Design review: a nanobody against the transcriptional regulator YhcF

The target is the DNA-binding transcriptional regulator YhcF, a GntR-family protein from Cellulomonas sp. SLBN-39.

Target sequence: MPVYEQIRGQVAGLVQIGVLRGGERLPSVRALASDLGVAVNTVARAYQELQAGGYVVTSRRGGTQVVGSPPTHDLGPVREAAAVLARRARDLGVDADSVHAFVAEAIRLEEAADGS

Starting nanobody: QVQLVESGGGLVQAGGSLRLSCAASGFSIAINLLRWYRQAPGKEREWVAAIVGLTGRTYYADSVKGRFTISRDNAKNTVYLQMNSLKPEDTAVYYCNVLSFPSAYYYYDYWGQGTQVTVSA

Every structure and effect below was computed with a structure prediction model and none has been confirmed by experiment; residues are numbered sequentially along each chain.

1. The first mutant combined I31E in CDR1 with A104S in CDR3. I31 sat against the target's I7, Q10, L32 and L36, a largely greasy patch, while A104 made only slight contact with the target's Q16. Assuming the binder acquires I31E + A104S, the complex with the target was predicted to be less stable, so the starting design stayed in place. E31 kept Q10 and L36 but lost I7 and L32, and S104 brushed H73. A likely reason is that a charged side chain is poorly suited to a greasy patch, though the paired swap leaves the shares unsettled.

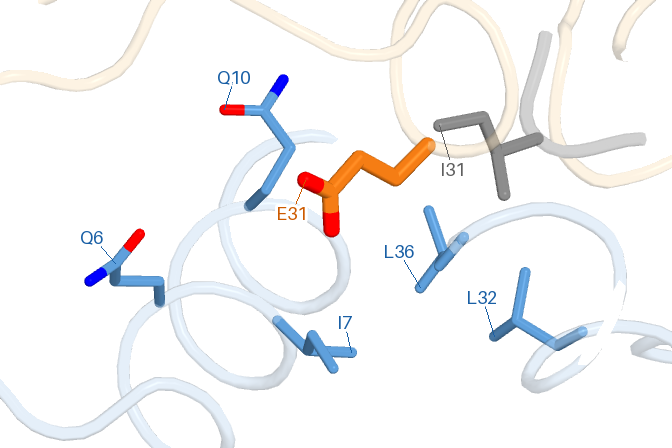
Close-up of I31E, with the old side chain in gray, the new one in orange and the target's Q6, I7, Q10, L32 and L36 in blue. These views use one predicted model apiece and draw its polar contacts as dashes; the text counts only contacts that most of the models share.

2. The next mutant carried T55V in CDR2. T55 lay at the edge of the target's L20, E24 and R25, with only light contact to each. Now, when it comes to T55V, predicted binding to the target stayed where it was, and the swap was not kept. V55 rested more firmly on L20 and E24. Valine and threonine are close in size, which may be why the exchange made little difference.

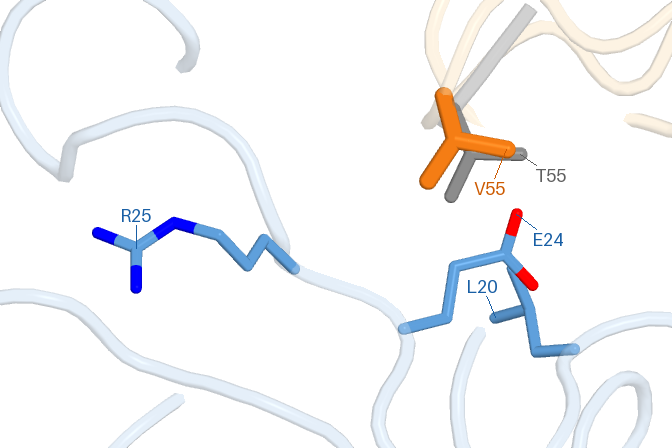
Close-up of T55V beside the target's L20, E24 and R25.

3. S28F changed a CDR1 position where the small, polar S28 made faint contact with the target's D35 and L36. S28F in the binder: likely a better binder than the best design so far, by prediction, and it was carried forward. F28 settled against the target's V3 and L36. The probable gain is greasy contact that serine is too small and too polar to provide.

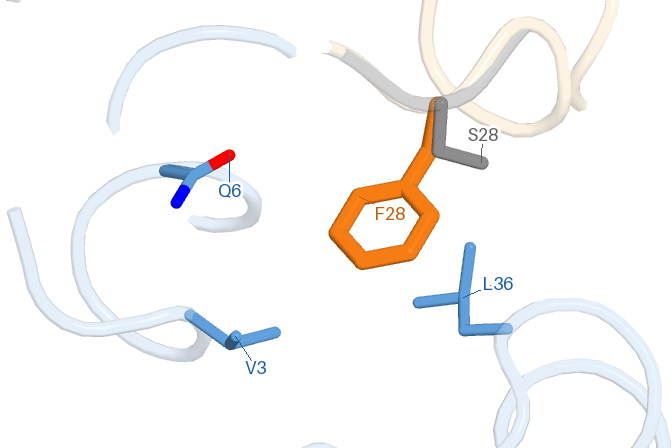
Close-up of S28F near the target's V3, Q6 and L36, with the old binder laid onto the new pose.

4. L54Y altered a CDR2 leucine that nestled among the target's V11, L26, P27 and L32. In silico, the L54Y mutant's affinity declined relative to the best design so far, and L54 was retained. Y54 actually touched more of the target, adding I7, Q10, L14 and L20, and its side chain formed a hydrogen bond to the backbone of I7. The contacts therefore don't explain the loss; one possibility is that a bulkier, partly polar ring suits this greasy pocket less well than leucine.

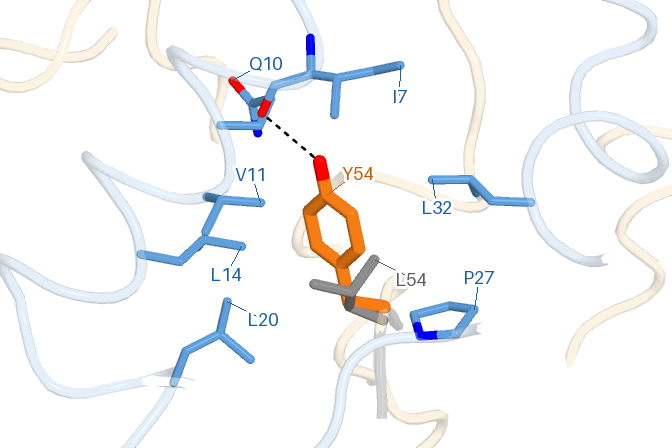
Close-up of L54Y among the target's I7, Q10, V11, L14, L20, P27 and L32.

5. L33I exchanged one greasy CDR1 side chain for another of the same size but different branching. L33 leaned on the target's V19. Against the best design so far, L33I likely ties on predicted binding, so L33 stayed. I33 held V19 and reached L14, while L54 let go of L26 and T55 of E24. The similar size and greasiness of the two residues probably account for the small effect.

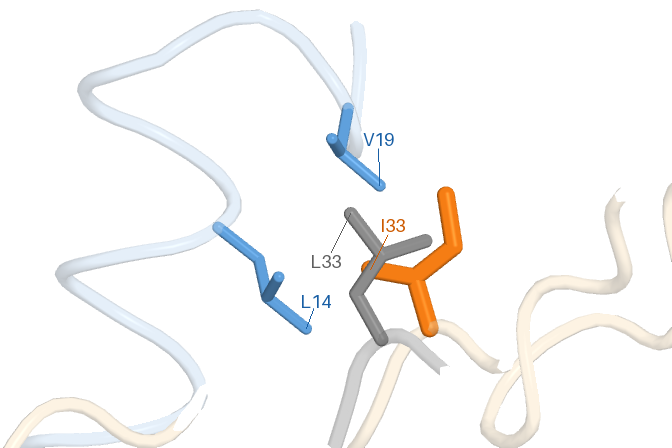
Close-up of L33I beside the target's L14 and V19.

6. F101M + Y106R changed two CDR3 positions. F101 lay over the target's Q10, G13, L14 and I17 and hydrogen-bonded to Q10 through its backbone; Y106 had no lasting contact with the target. Computationally, the binder carrying F101M + Y106R was predicted to bind comparably to the best design so far, which was left unchanged. M101 kept the backbone hydrogen bond and its contacts with G13, L14 and I17, and R106 stayed free of the target. Methionine is also greasy, which may be why it could stand in for phenylalanine here.

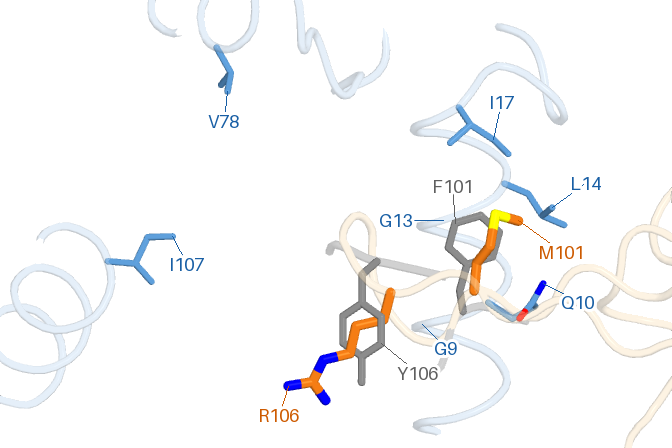
Close-up of F101M and Y106R with the target's G9, Q10, G13, L14, I17, V78 and I107.

7. I31H returned to the CDR1 position that, in the best design so far, touched the target's Q6, I7, Q10, L32 and L36. Assuming the binder acquires I31H, the complex was predicted to be far less stable, and I31 remained. H31 kept only I7 and Q10. Nearby, N32 and the backbone of L99 lost their hydrogen bonds to Q10, and V52 came away from V19, although T55 gained a hydrogen bond to E24. Histidine's polarity probably suits this greasy patch poorly.

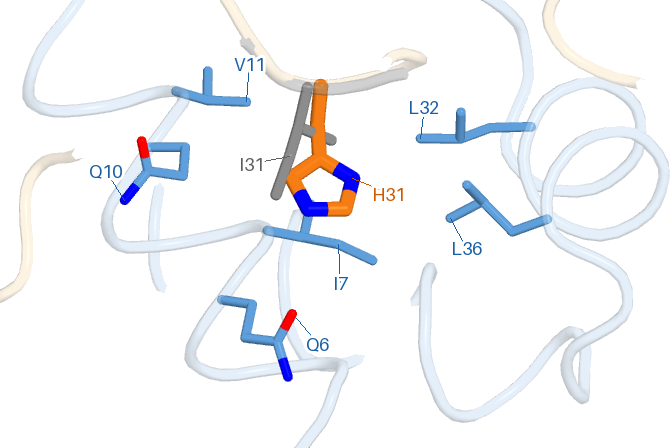
Close-up of I31H with the target's Q6, I7, Q10, V11, L32 and L36.

8. V52S tested a CDR2 valine whose contact was with the target's V19. Now, when it comes to V52S, predicted binding got worse, and V52 was kept. S52 had no steady contact with the target, although the side chain of Y59 picked up a hydrogen bond to the backbone of V19. Serine, smaller and polar, likely could not replace the greasy contact between the two valines.

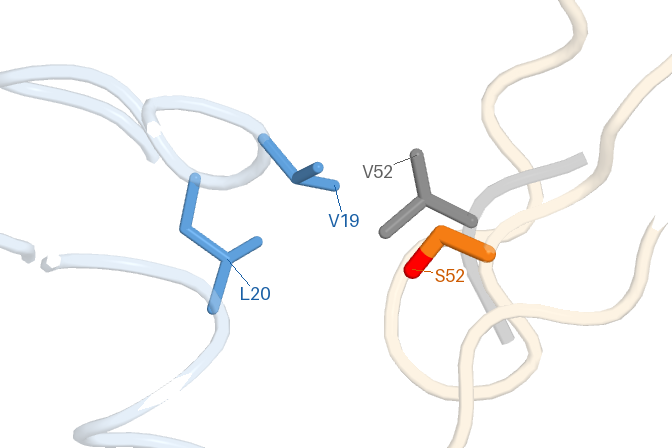
Close-up of V52S beside the target's V19 and L20.

9. F28S + S100T put the original serine back in CDR1 and changed a CDR3 residue. F28 rested on the target's V3 and L36; S100 only grazed Q10. F28S + S100T in the binder: likely a poorer binder than the best design so far, by prediction, so neither swap was taken up. S28 returned to faint contact with D35 and L36, and T100 still grazed Q10. The lost aromatic contact is the likelier cause, though this mutant alone cannot separate the two swaps.

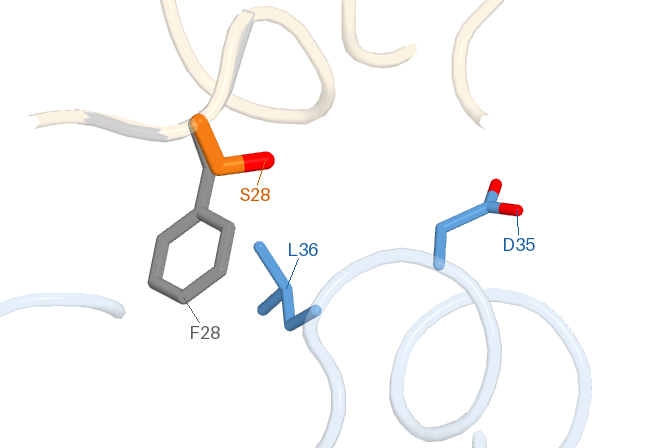
Close-up of F28S near the target's D35 and L36, with the old binder laid onto the new pose.

10. I31L + T55V joined a new CDR1 swap to a CDR2 swap already seen alone. I31 touched the target's Q6, I7, Q10, L32 and L36, and T55 touched E24. In silico, the I31L + T55V mutant's affinity improved over the best design so far, and both swaps were carried forward. L31 sat on just I7 and Q10, V55 moved to L20, and hydrogen bonds from N32's neighborhood thinned: N74 lost its bond to D35 and the backbone of L99 its bond to Q10. The contacts don't explain the gain. T55V alone had made little difference in an earlier background, which hints at L31 without proving it.

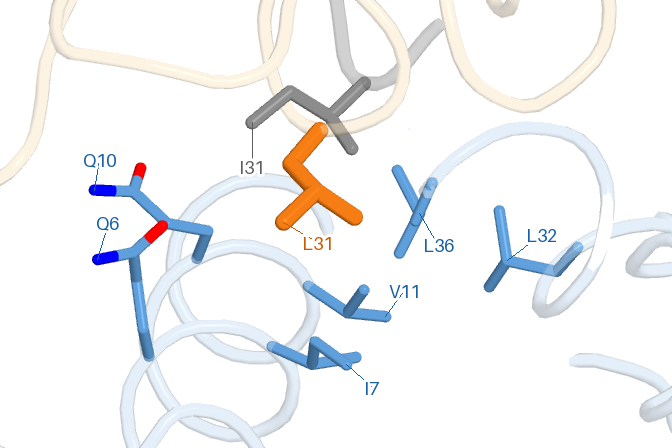
Close-up of I31L with the target's Q6, I7, Q10, V11, L32 and L36.

11. F28D placed an acid at the CDR1 position where F28 rested on the target's L36. Against the best design so far, F28D likely loses on predicted binding, and F28 stayed. D28 still touched L36, and N74 regained its hydrogen bond to D35. A negative charge is probably a poor partner for a greasy leucine.

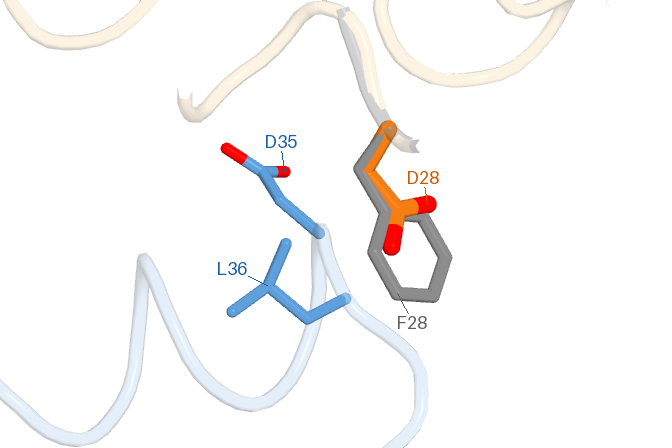
Close-up of F28D near the target's D35 and L36, with the old binder laid onto the new pose.

12. L31F + V52M enlarged two greasy side chains. L31 sat on the target's I7 and Q10, and V52 on V19. Computationally, the binder carrying L31F + V52M was predicted to bind unfavorably compared with the best design so far, which stood. F31 added V11 and L36, M52 added L14, and F101 reached V19, but L54 lost L26 and the whole binder shifted. More contact did not mean a better prediction; the added bulk may have disturbed the fit, and the two swaps cannot be told apart.

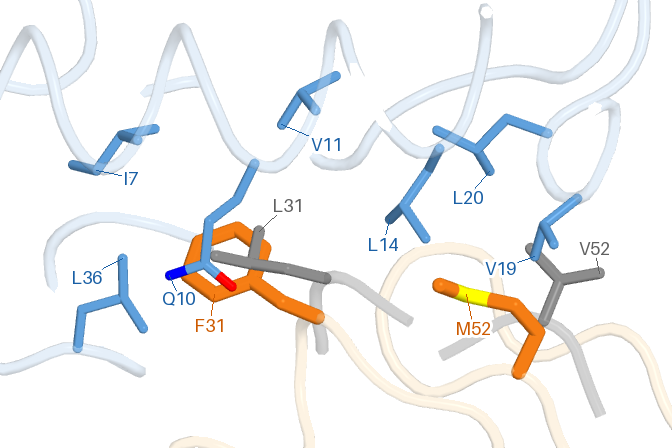
Close-up of L31F and V52M with the target's I7, Q10, V11, L14, V19, L20 and L36.

13. F28S + Y105D paired the CDR1 reversion with a new acid in CDR3. F28 touched the target's L36, while Y105 had no steady contact. Assuming the binder acquires F28S + Y105D, the complex was predicted to be less stable, and the design was not altered. S28 only skimmed D35 and L36, D105 came near H73 and D74, and the binder shifted, with L31 gaining L32 and N74 a hydrogen bond to D35. Loss of phenylalanine's greasy contact is a plausible cause, but Y105D may have contributed.

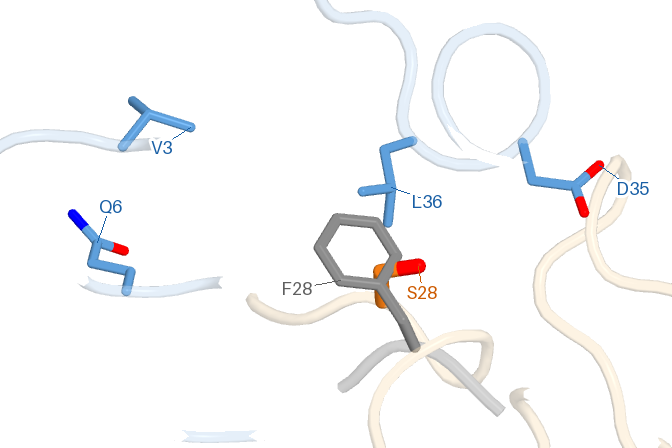
Close-up of F28S with the target's V3, Q6, D35 and L36.

14. L33I + R57W combined an earlier CDR1 swap with a CDR2 change. L33 lightly touched the target's L14 and V19. R57 formed a salt bridge with E24, hydrogen-bonded to the backbone of V19 and lay against R21, despite the like charge. Now, when it comes to L33I + R57W, predicted binding got worse, and neither swap was kept. I33 rested on L14, and W57 on L20 and E24. Tryptophan cannot form the salt bridge, a likely cost, especially as L33I alone had earlier changed little.

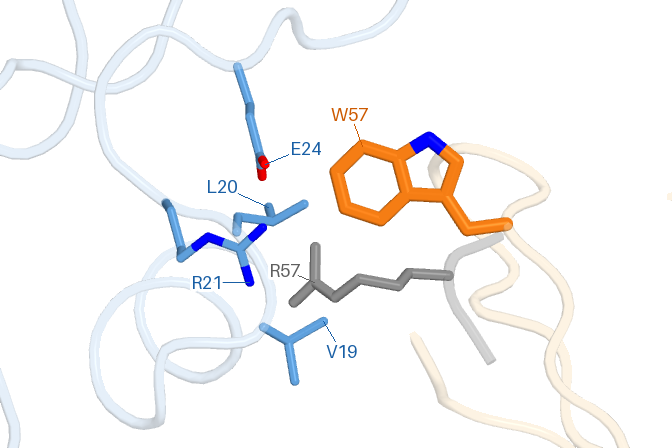
Close-up of R57W with the target's V19, L20, R21 and E24.

15. L31M + V52L again changed the pair touching the target's I7 and Q10 (L31) and V19 (V52). L31M + V52L in the binder: likely a far poorer binder than the best design so far, by prediction, so L31 and V52 stayed. M31 added L32, L36 and a backbone hydrogen bond to Q10, and L52 added L14 and L20. The binder shifted, with L54 losing V11 and R57 losing its contact with R21. The added contacts don't explain the drop, and neither swap can be blamed alone.

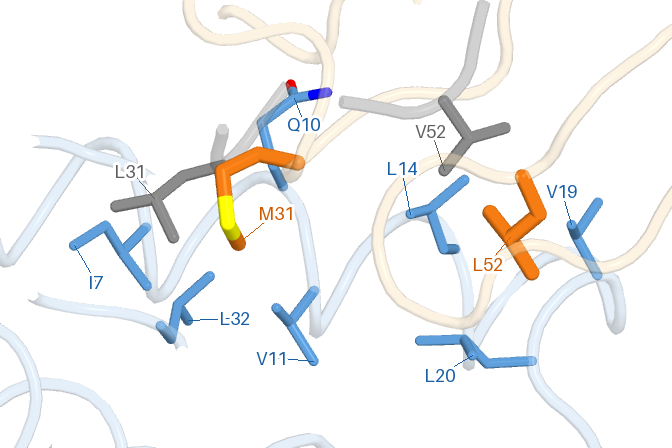
Close-up of L31M and V52L with the target's I7, Q10, V11, L14, V19, L20 and L32.

16. V52P tested proline at the CDR2 position facing the target's V19. In silico, the V52P mutant's affinity declined sharply relative to the best design so far, and V52 was retained. P52 still touched V19, but L54 lost L20 and L26, even as Y59 and N74 gained hydrogen bonds to V19's backbone and to D35. Proline's rigidity may have disturbed the loop.

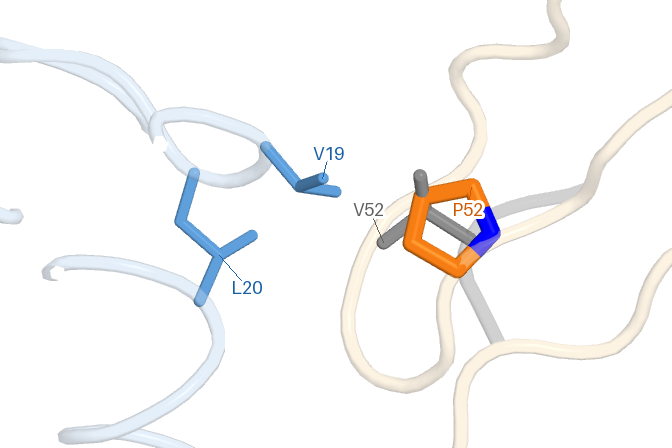
Close-up of V52P beside the target's V19 and L20.

17. Y59Q + L99S changed CDR2 and CDR3 together. Y59 hydrogen-bonded to the target's R21, and L99 had no steady contact. Against the best design so far, Y59Q + L99S likely wins on predicted binding, and both swaps were carried forward. Neither Q59 nor S99 held the target steadily; the binder shifted, and the backbone of L31 gained a hydrogen bond to Q10. The direct contacts don't explain the gain, and credit cannot be divided.

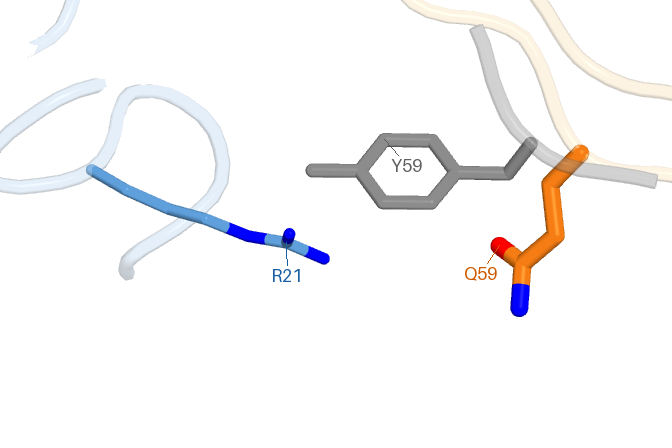
Close-up of Y59Q beside the target's R21.

The last mutant was the best overall, carrying S28F, I31L, T55V, Y59Q and L99S, and it was predicted to be far better than the starting design.

Final design: QVQLVESGGGLVQAGGSLRLSCAASGFFIALNLLRWYRQAPGKEREWVAAIVGLVGRTQYADSVKGRFTISRDNAKNTVYLQMNSLKPEDTAVYYCNVSSFPSAYYYYDYWGQGTQVTVSA

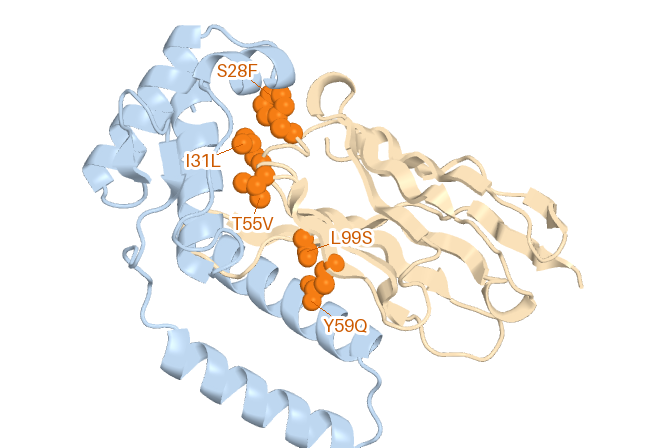
The whole final complex, with the target in pale blue, the binder in pale orange and the side chains that differ from the start as orange spheres.

What this target wants from a binder, as far as the predictions favor anything, is a greasy CDR1 and CDR2 surface with a few well-placed polar contacts. Position 28 favors phenylalanine against the target's L36; serine and aspartate both fared worse. Position 31 favors a greasy, uncharged side chain near I7 and Q10. Leucine looks best, though it arrived with T55V; histidine was clearly poor, while glutamate, phenylalanine and methionine fared badly only in company.

Position 52 favors valine against V19. Serine and proline each lost on their own, and the larger methionine and leucine lost alongside changes at 31. Position 54 favors leucine among V11, L20, L26, P27 and L32, with tyrosine worse despite its extra contacts. Position 33 accepts leucine or isoleucine, and position 55 threonine or valine. At 57, arginine's salt bridge with E24 seems worth keeping, though its replacement was tested only with L33I. Position 101 appears to tolerate phenylalanine or methionine, with the caveat that Y106R came along.

In the final model, N32 hydrogen-bonds to Q10 and R45 forms a salt bridge with D97; neither was tested, so their value remains open. The predictions advise against putting charge at 28, or polarity at 31 or 52, and against judging a swap by how much it touches: several mutants gained contacts and still fared worse.